Tuning a minibinder against guanylate kinase

The target is guanylate kinase from Thermotogae.

Target sequence: MTGSLFVVSGPSGTGKTTILRRVLASRKDLVFSVSYTTRVKRPGEEEGKDYFFVSEEQFEARIRNGEFIEWARVHDNLYGTSREYVDSRLDDGINVVLDIDVQGALNVQKERPRAVYIFIAPPSYEELKNRLETRGTENTEQLKIRLRNARWELSKIYMFQYVVVNCCLDRSVEQLDAIVTSEQLRVEKMKDILHRAGLDFSEVRHDDN

Starting binder: NEVFRLISLGLKIIDEYPADGDFSDDDRRGVIKGLRRIIGELRDLLENDPSLSEDDREIARLMIKEAQKFIKRVEKRLQ

Predicted structure:
Amino acid sequence: MTGSLFVVSGPSGTGKTTILRRVLASRKDLVFSVSYTTRVKRPGEEEGKDYFFVSEEQFEARIRNGEFIEWARVHDNLYGTSREYVDSRLDDGINVVLDIDVQGALNVQKERPRAVYIFIAPPSYEELKNRLETRGTENTEQLKIRLRNARWELSKIYMFQYVVVNCCLDRSVEQLDAIVTSEQLRVEKMKDILHRAGLDFSEVRHDDN
Amino acid sequence: NEVFRLISLGLKIIDEYPADGDFSDDDRRGVIKGLRRIIGELRDLLENDPSLSEDDREIARLMIKEAQKFIKRVEKRLQ
Repeated sequence: MTGSLFVVSGPSGTGKTTILRRVLASRKDLVFSVSYTTRVKRPGEEEGKDYFFVSEEQFEARIRNGEFIEWARVHDNLYGTSREYVDSRLDDGINVVLDIDVQGALNVQKERPRAVYIFIAPPSYEELKNRLETRGTENTEQLKIRLRNARWELSKIYMFQYVVVNCCLDRSVEQLDAIVTSEQLRVEKMKDILHRAGLDFSEVRHDDN
Repeated sequence: NEVFRLISLGLKIIDEYPADGDFSDDDRRGVIKGLRRIIGELRDLLENDPSLSEDDREIARLMIKEAQKFIKRVEKRLQ
């Protein structure tokens, strides 16, 4: 049984990272996608766990060779999701999760339409607005920008397959965990299990031609 | 949408590097460079993309103004 690629996105301030960390802590069959970066490794970071740290020349060679599912420049540094990292884990039956912004998720969708797309939403627009106001955004104009960006992100919910409305952390963790389990139970993922159990009769039927 | 890609990127820089934070001068120069790139790209869209709605144009102009103000705050810390 091959693993699935899960792409988790949503506005900043929805608790997405916290939900993901708790689900990853409770499952052995789900791993975070470790990105390549050109950023200099910081004290306490570990090669192959936090990032794969590479030179700009190495990163650009990987771009030219088509080695990234998705990559972007974040101010002076490049970040990329390795195709080989993801596909090797999927082939071993390990699920992989990408934690990326909404635009990144839409870009991945063009290349990986069969991945599982999950949007983490705030309980309401008003709750998101209150969190942004309370976060100490000091400037009315900056708050306006953040709210417009959040509205654009929320307008993309229906391009995703699942939404988790984060009203309660424990419940949201339960819901995300259930999505991962449910995707493992799709009939096309179960073929090897059904065959080993002697339950795969699809190959012994006769055409009635 | 290209405007919101640039806005999201600019907001990420501002959130990761508060102007009054304790960062190296190299980090501060990187912030300034990154925000100047975003300003340039937003200006290019405003000038050259006729498909932008007036609402998108307004928010792009606002982002440019806020990024410029943020750059000035970061530049003060280089002295």

All structures and binding outcomes here are computed predictions, with no measurements behind them.

The first candidate is E58W, in the binder's third helix, where Glu58 only grazes the target's Lys144. Relative to the starting design, it seems to leave predicted complex formation about the same. The tryptophan rests against Lys144, but that contact apparently adds little, so the start remains the working design.

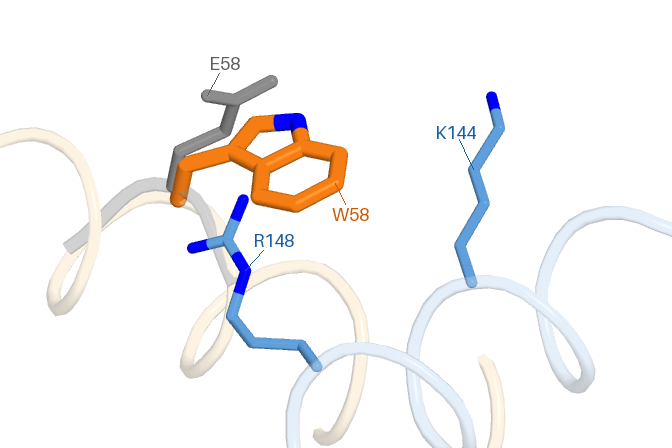
E58W beside the target's Lys144 and Arg148, with the old side chain gray, the new one orange and target residues blue. Throughout, dashed lines are the polar contacts of just the one model drawn; only those that persist from model to model count as bonds in the text.

E58A trims the same glutamate, with its faint Lys144 contact, to a methyl group. This is predicted to leave binding essentially as is, and it is not kept. Alanine makes no steady target contact. With large and small residues faring alike, position 58 looks peripheral.

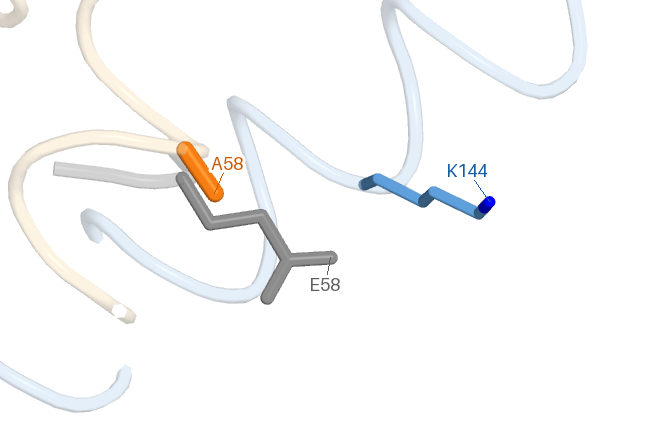
E58A beside the target's Lys144.

F4M changes a first-helix phenylalanine that lies against the target's Arg148, Asn149 and Trp152. My read is a probable gain in predicted affinity, and F4M joins the working design. Methionine touches the same residues, and its flexible chain may fit them better than a rigid ring. Elsewhere, the binder's Arg73 gains a salt bridge to the target's Glu138, while the binder's Arg5 and Ile7 lose packing contacts.

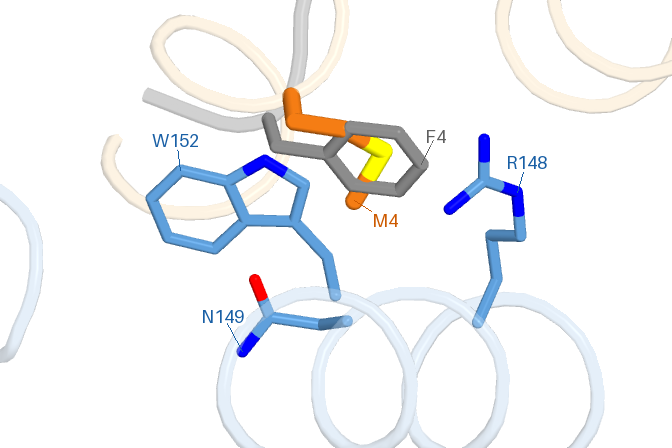
F4M with the target's Arg148, Asn149 and Trp152.

K12E/I59T alters two helices. Binder Lys12 touches the target's Val74 and pairs with its Asp101, while binder Ile59 sits against the target's Ile145 and Arg148. Relative to the working design, the pair seems to strongly disfavor modelled complex formation and is dropped. Glu12 keeps Val74 but loses the salt bridge, and Thr59 keeps only Arg148. Either the charge reversal or the lost hydrophobic contact could be responsible.

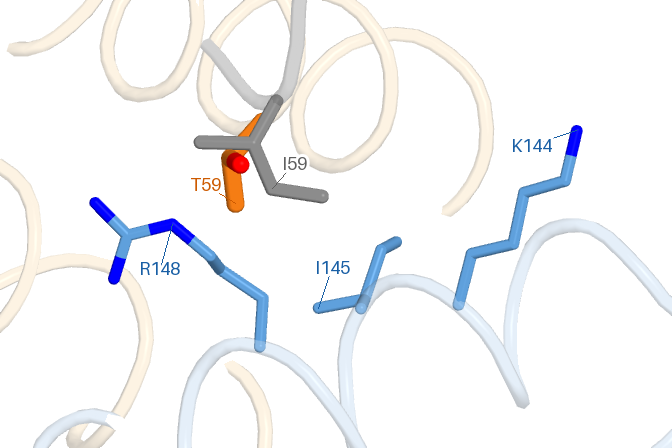
I59T with the target's Lys144, Ile145 and Arg148.

E16M replaces a first-helix glutamate that just brushes the target's Val74. It strengthens predicted binding and is carried forward. Methionine packs against Val74, a nonpolar partner that plausibly suits it better than it suits a carboxylate.

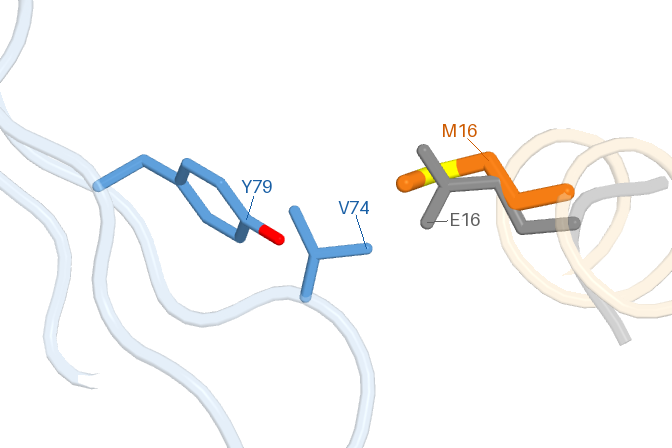
E16M with the target's Val74 and Tyr79.

R37Y removes a positive charge on the binder's second helix that sits close to another, the target's Arg73. I read this as a likely loss in predicted affinity, so Arg37 stays. Tyrosine finds no steady partner on the target. Relieving a repulsion sounds helpful, and the contacts do not explain the decline.

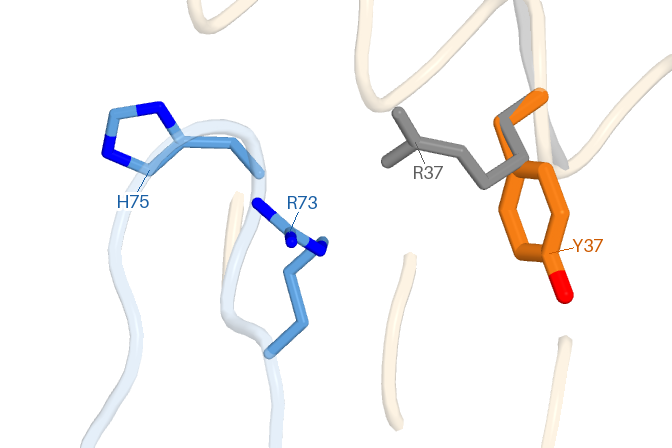
R37Y near the target's Arg73 and His75.

S8Y enlarges a first-helix serine that hydrogen-bonds to the target's Asn149. Compared with the working design, it appears to disfavor predicted complex formation and is set aside. The ring lies against the target's Asp101 instead, and the binder's Lys33 loses its salt bridge to the target's Asp76. New contacts elsewhere apparently cannot make up for these polar links.

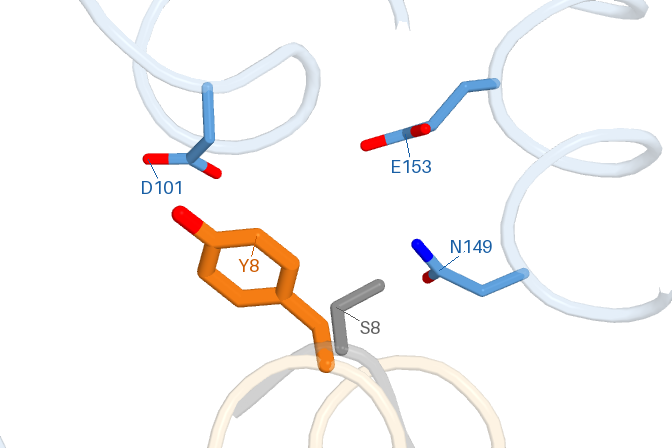
S8Y with the target's Asp101, Asn149 and Glu153.

I59E puts an acid in place of the binder isoleucine that meets the target's Ile145 and Arg148. Predicted binding weakens sharply, and Ile59 stays. The model no longer places the binder with confidence, so no new contacts can be trusted. Although the arginine might seem to invite a glutamate, covering Ile145 with a nonpolar group probably matters more, which also fits the earlier threonine.

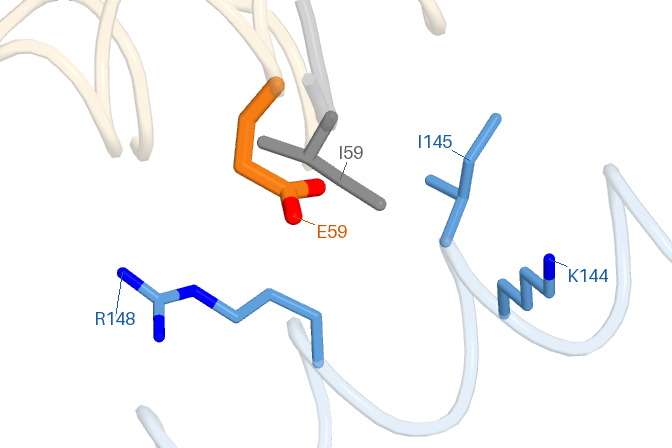
I59E with the target's Lys144, Ile145 and Arg148.

M16V shortens the binder methionine that rests on the target's Val74. My read is a loss in predicted affinity, and methionine is retained. Valine only skims the target's His75, the binder's Tyr17 loses its hold on that histidine, and the binder's Asp27 loses a salt bridge. Position 16 seems to need reach as well as hydrophobicity.

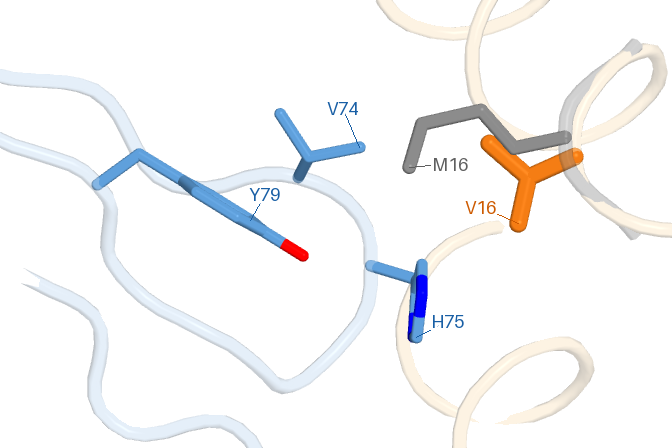
M16V with the target's Val74, His75 and Tyr79.

L11Y changes a first-helix leucine nestled among the target's Ile145, Arg146 and Asn149. Against the working design, it seems to heavily disfavor computed complex formation and is discarded. Tyrosine keeps Ile145 and Arg146 but leaves Asn149, and the hydrogen bond from binder Ser8 to Asn149 disappears too. The ring may be too bulky to let this helix seat as before.

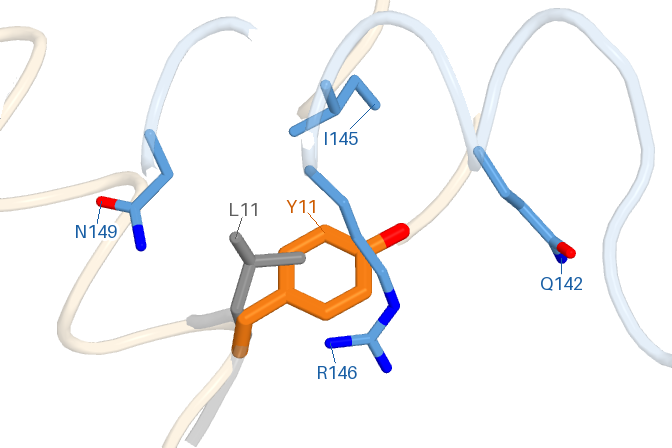
L11Y with the target's Gln142, Ile145, Arg146 and Asn149.

D27E/K33R makes two charge-preserving substitutions in the second helix, where Asp27 pairs with the target's Arg42 and Lys33 with the target's Asp76. Together they are predicted to strengthen binding, and both enter the working design. Both salt bridges persist, while the binder's Phe23 now meets Arg42 and its Arg37 hydrogen-bonds to the backbone of target His75. The longer side chains may let this region settle better, though neither can be credited alone.

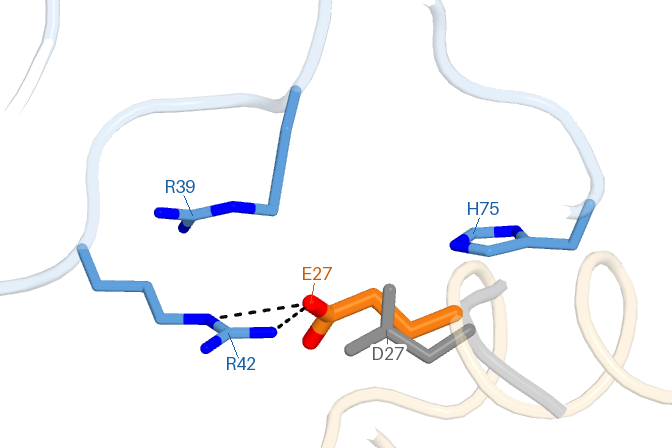
D27E with the target's Arg39, Arg42 and His75.

K12R swaps one basic residue for another where the binder lies against the target's Val74. I see probably no real difference in predicted affinity, so lysine stays. Arginine keeps the Val74 contact, suggesting that either long, positive side chain serves here.

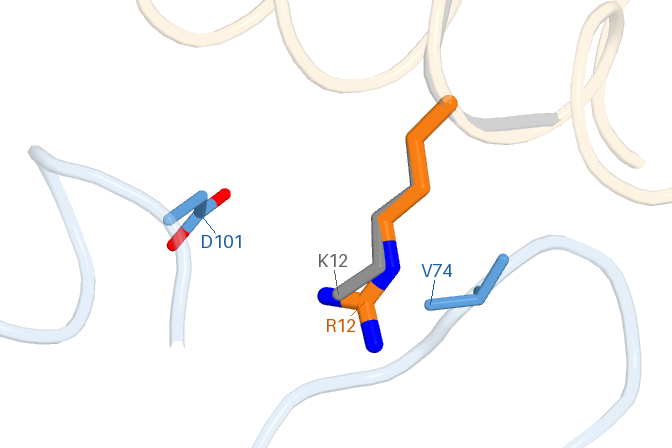
K12R with the target's Val74 and Asp101.

I7M alters a first-helix isoleucine in only glancing contact with the target's Ile145 and Asn149. Relative to the working design, it seems to disfavor modelled complex formation and is not adopted. Methionine packs against both and against target Arg148, but the binder's Met4 loses Asn149. The two methionines may compete for space, so extra contacts at one position need not help the whole.

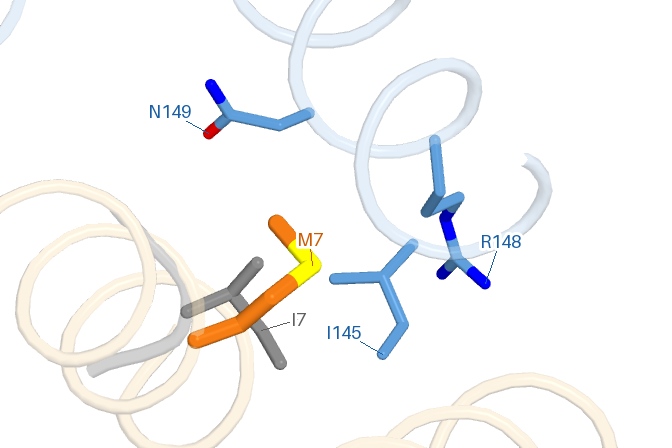
I7M with the target's Ile145, Arg148 and Asn149.

D15E lengthens the first-helix aspartate that forms a salt bridge with the target's Arg146. This weakens predicted binding, and Asp15 remains. Glutamate makes the same bridge, so the contacts offer no clear explanation, though the shorter acid may hold a better geometry.

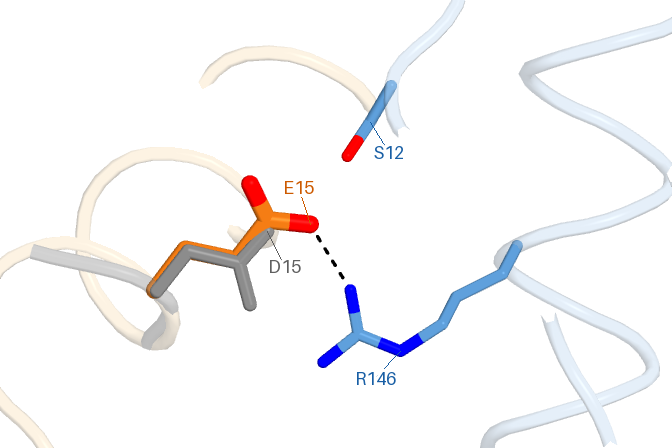
D15E with the target's Ser12 and Arg146.

I14W enlarges a first-helix isoleucine that hardly reaches the target's Arg146. My read is a probable gain in predicted affinity, and Trp14 joins the working design. Its ring spreads over the target's Gln142 and Ile145, likely extending the packed surface enough to outweigh a lost salt bridge between binder Lys65 and target Glu141.

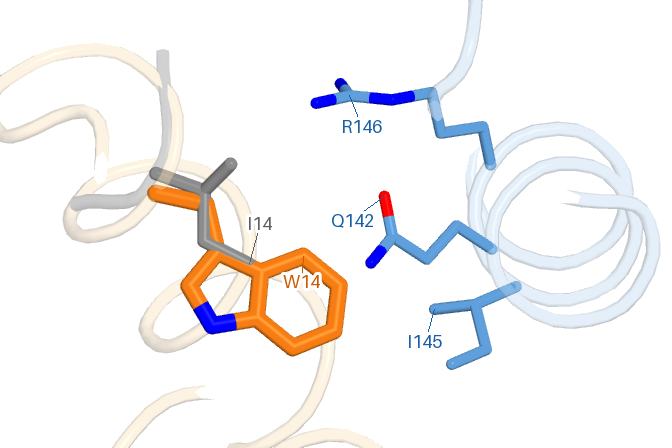
I14W with the target's Gln142, Ile145 and Arg146.

M16I replaces binder Met16, which in the current model leans on the target's Tyr79. Compared with the working design, it appears to disfavor predicted complex formation and is passed over. Isoleucine gives up Tyr79 and only grazes target Val74. Like valine, it branches near the backbone and probably lacks methionine's reach.

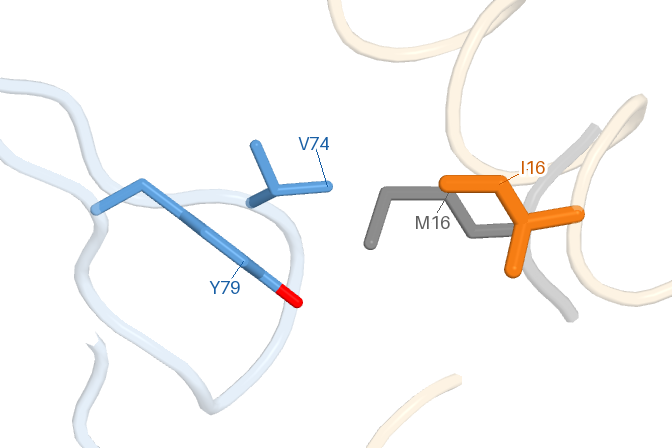
M16I with the target's Val74 and Tyr79.

L11K/G30M changes the binder leucine held among the target's Ile145, Arg146 and Asn149, plus a second-helix glycine at the edge of the target's His75 and Asp76. The pair greatly weakens predicted binding and is dropped. Met30 packs against His75 and Asp76. Lys11 hydrogen-bonds to target Ser12 but loses Ile145, and the binder's Ser8 and Tyr17 lose their hydrogen bonds to the target. Given L11Y, losing the leucine is a plausible cause, but Met30 could contribute.

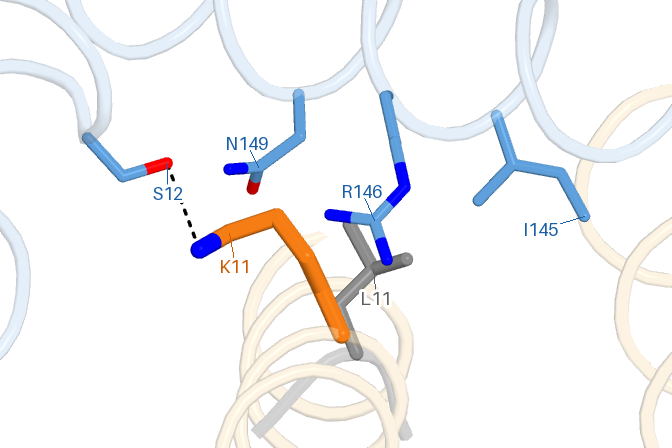
L11K with the target's Ser12, Ile145, Arg146 and Asn149.

The best design overall carries F4M/I14W/E16M/D27E/K33R. It is predicted to bind far better than the start, with a confidently modelled interface.

Final binder: NEVMRLISLGLKIWDMYPADGDFSDDERRGVIRGLRRIIGELRDLLENDPSLSEDDREIARLMIKEAQKFIKRVEKRLQ

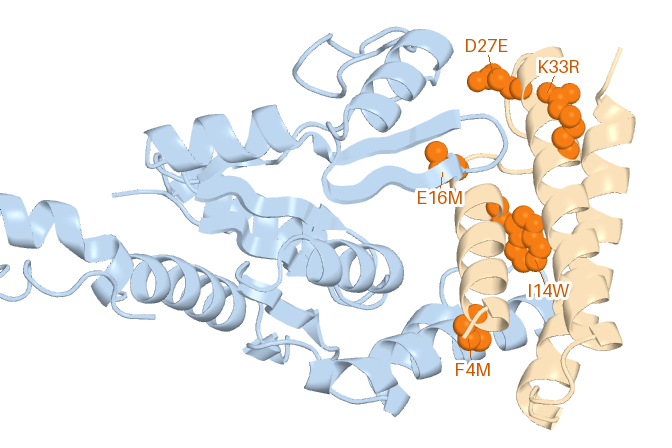
The final complex, with the target pale blue, the binder pale orange and side chains that differ from the start shown as orange spheres.

The predictions favor a binder that covers the target's Ile145 and its helical neighbors with well-fitted nonpolar side chains. Binder Leu11 and Ile59 look central, since every candidate changing either fares far worse. Trp14, Leu62 and Met63 surround the same patch, and flexible Met4 reaches the target's Trp152. At the target's Val74, His75 and Tyr79, the models favor a long, unbranched methionine at binder position 16, supported by Leu9, Ile13 and Tyr17.

Around this packing, the predictions favor small, polar Ser8 for the target's Asn149, the short acid Asp15 for its Arg146, and lysine or arginine at binder position 12. Glu27 and Arg33 are favored as a pair, with Arg33 bridging to target Asp76 in the final model. Binder position 58 tolerates large or small residues. The changes to avoid are tyrosine at 8, 11 or 37, an acid at 59, methionine at 7 alongside Met4, and valine or isoleucine at 16.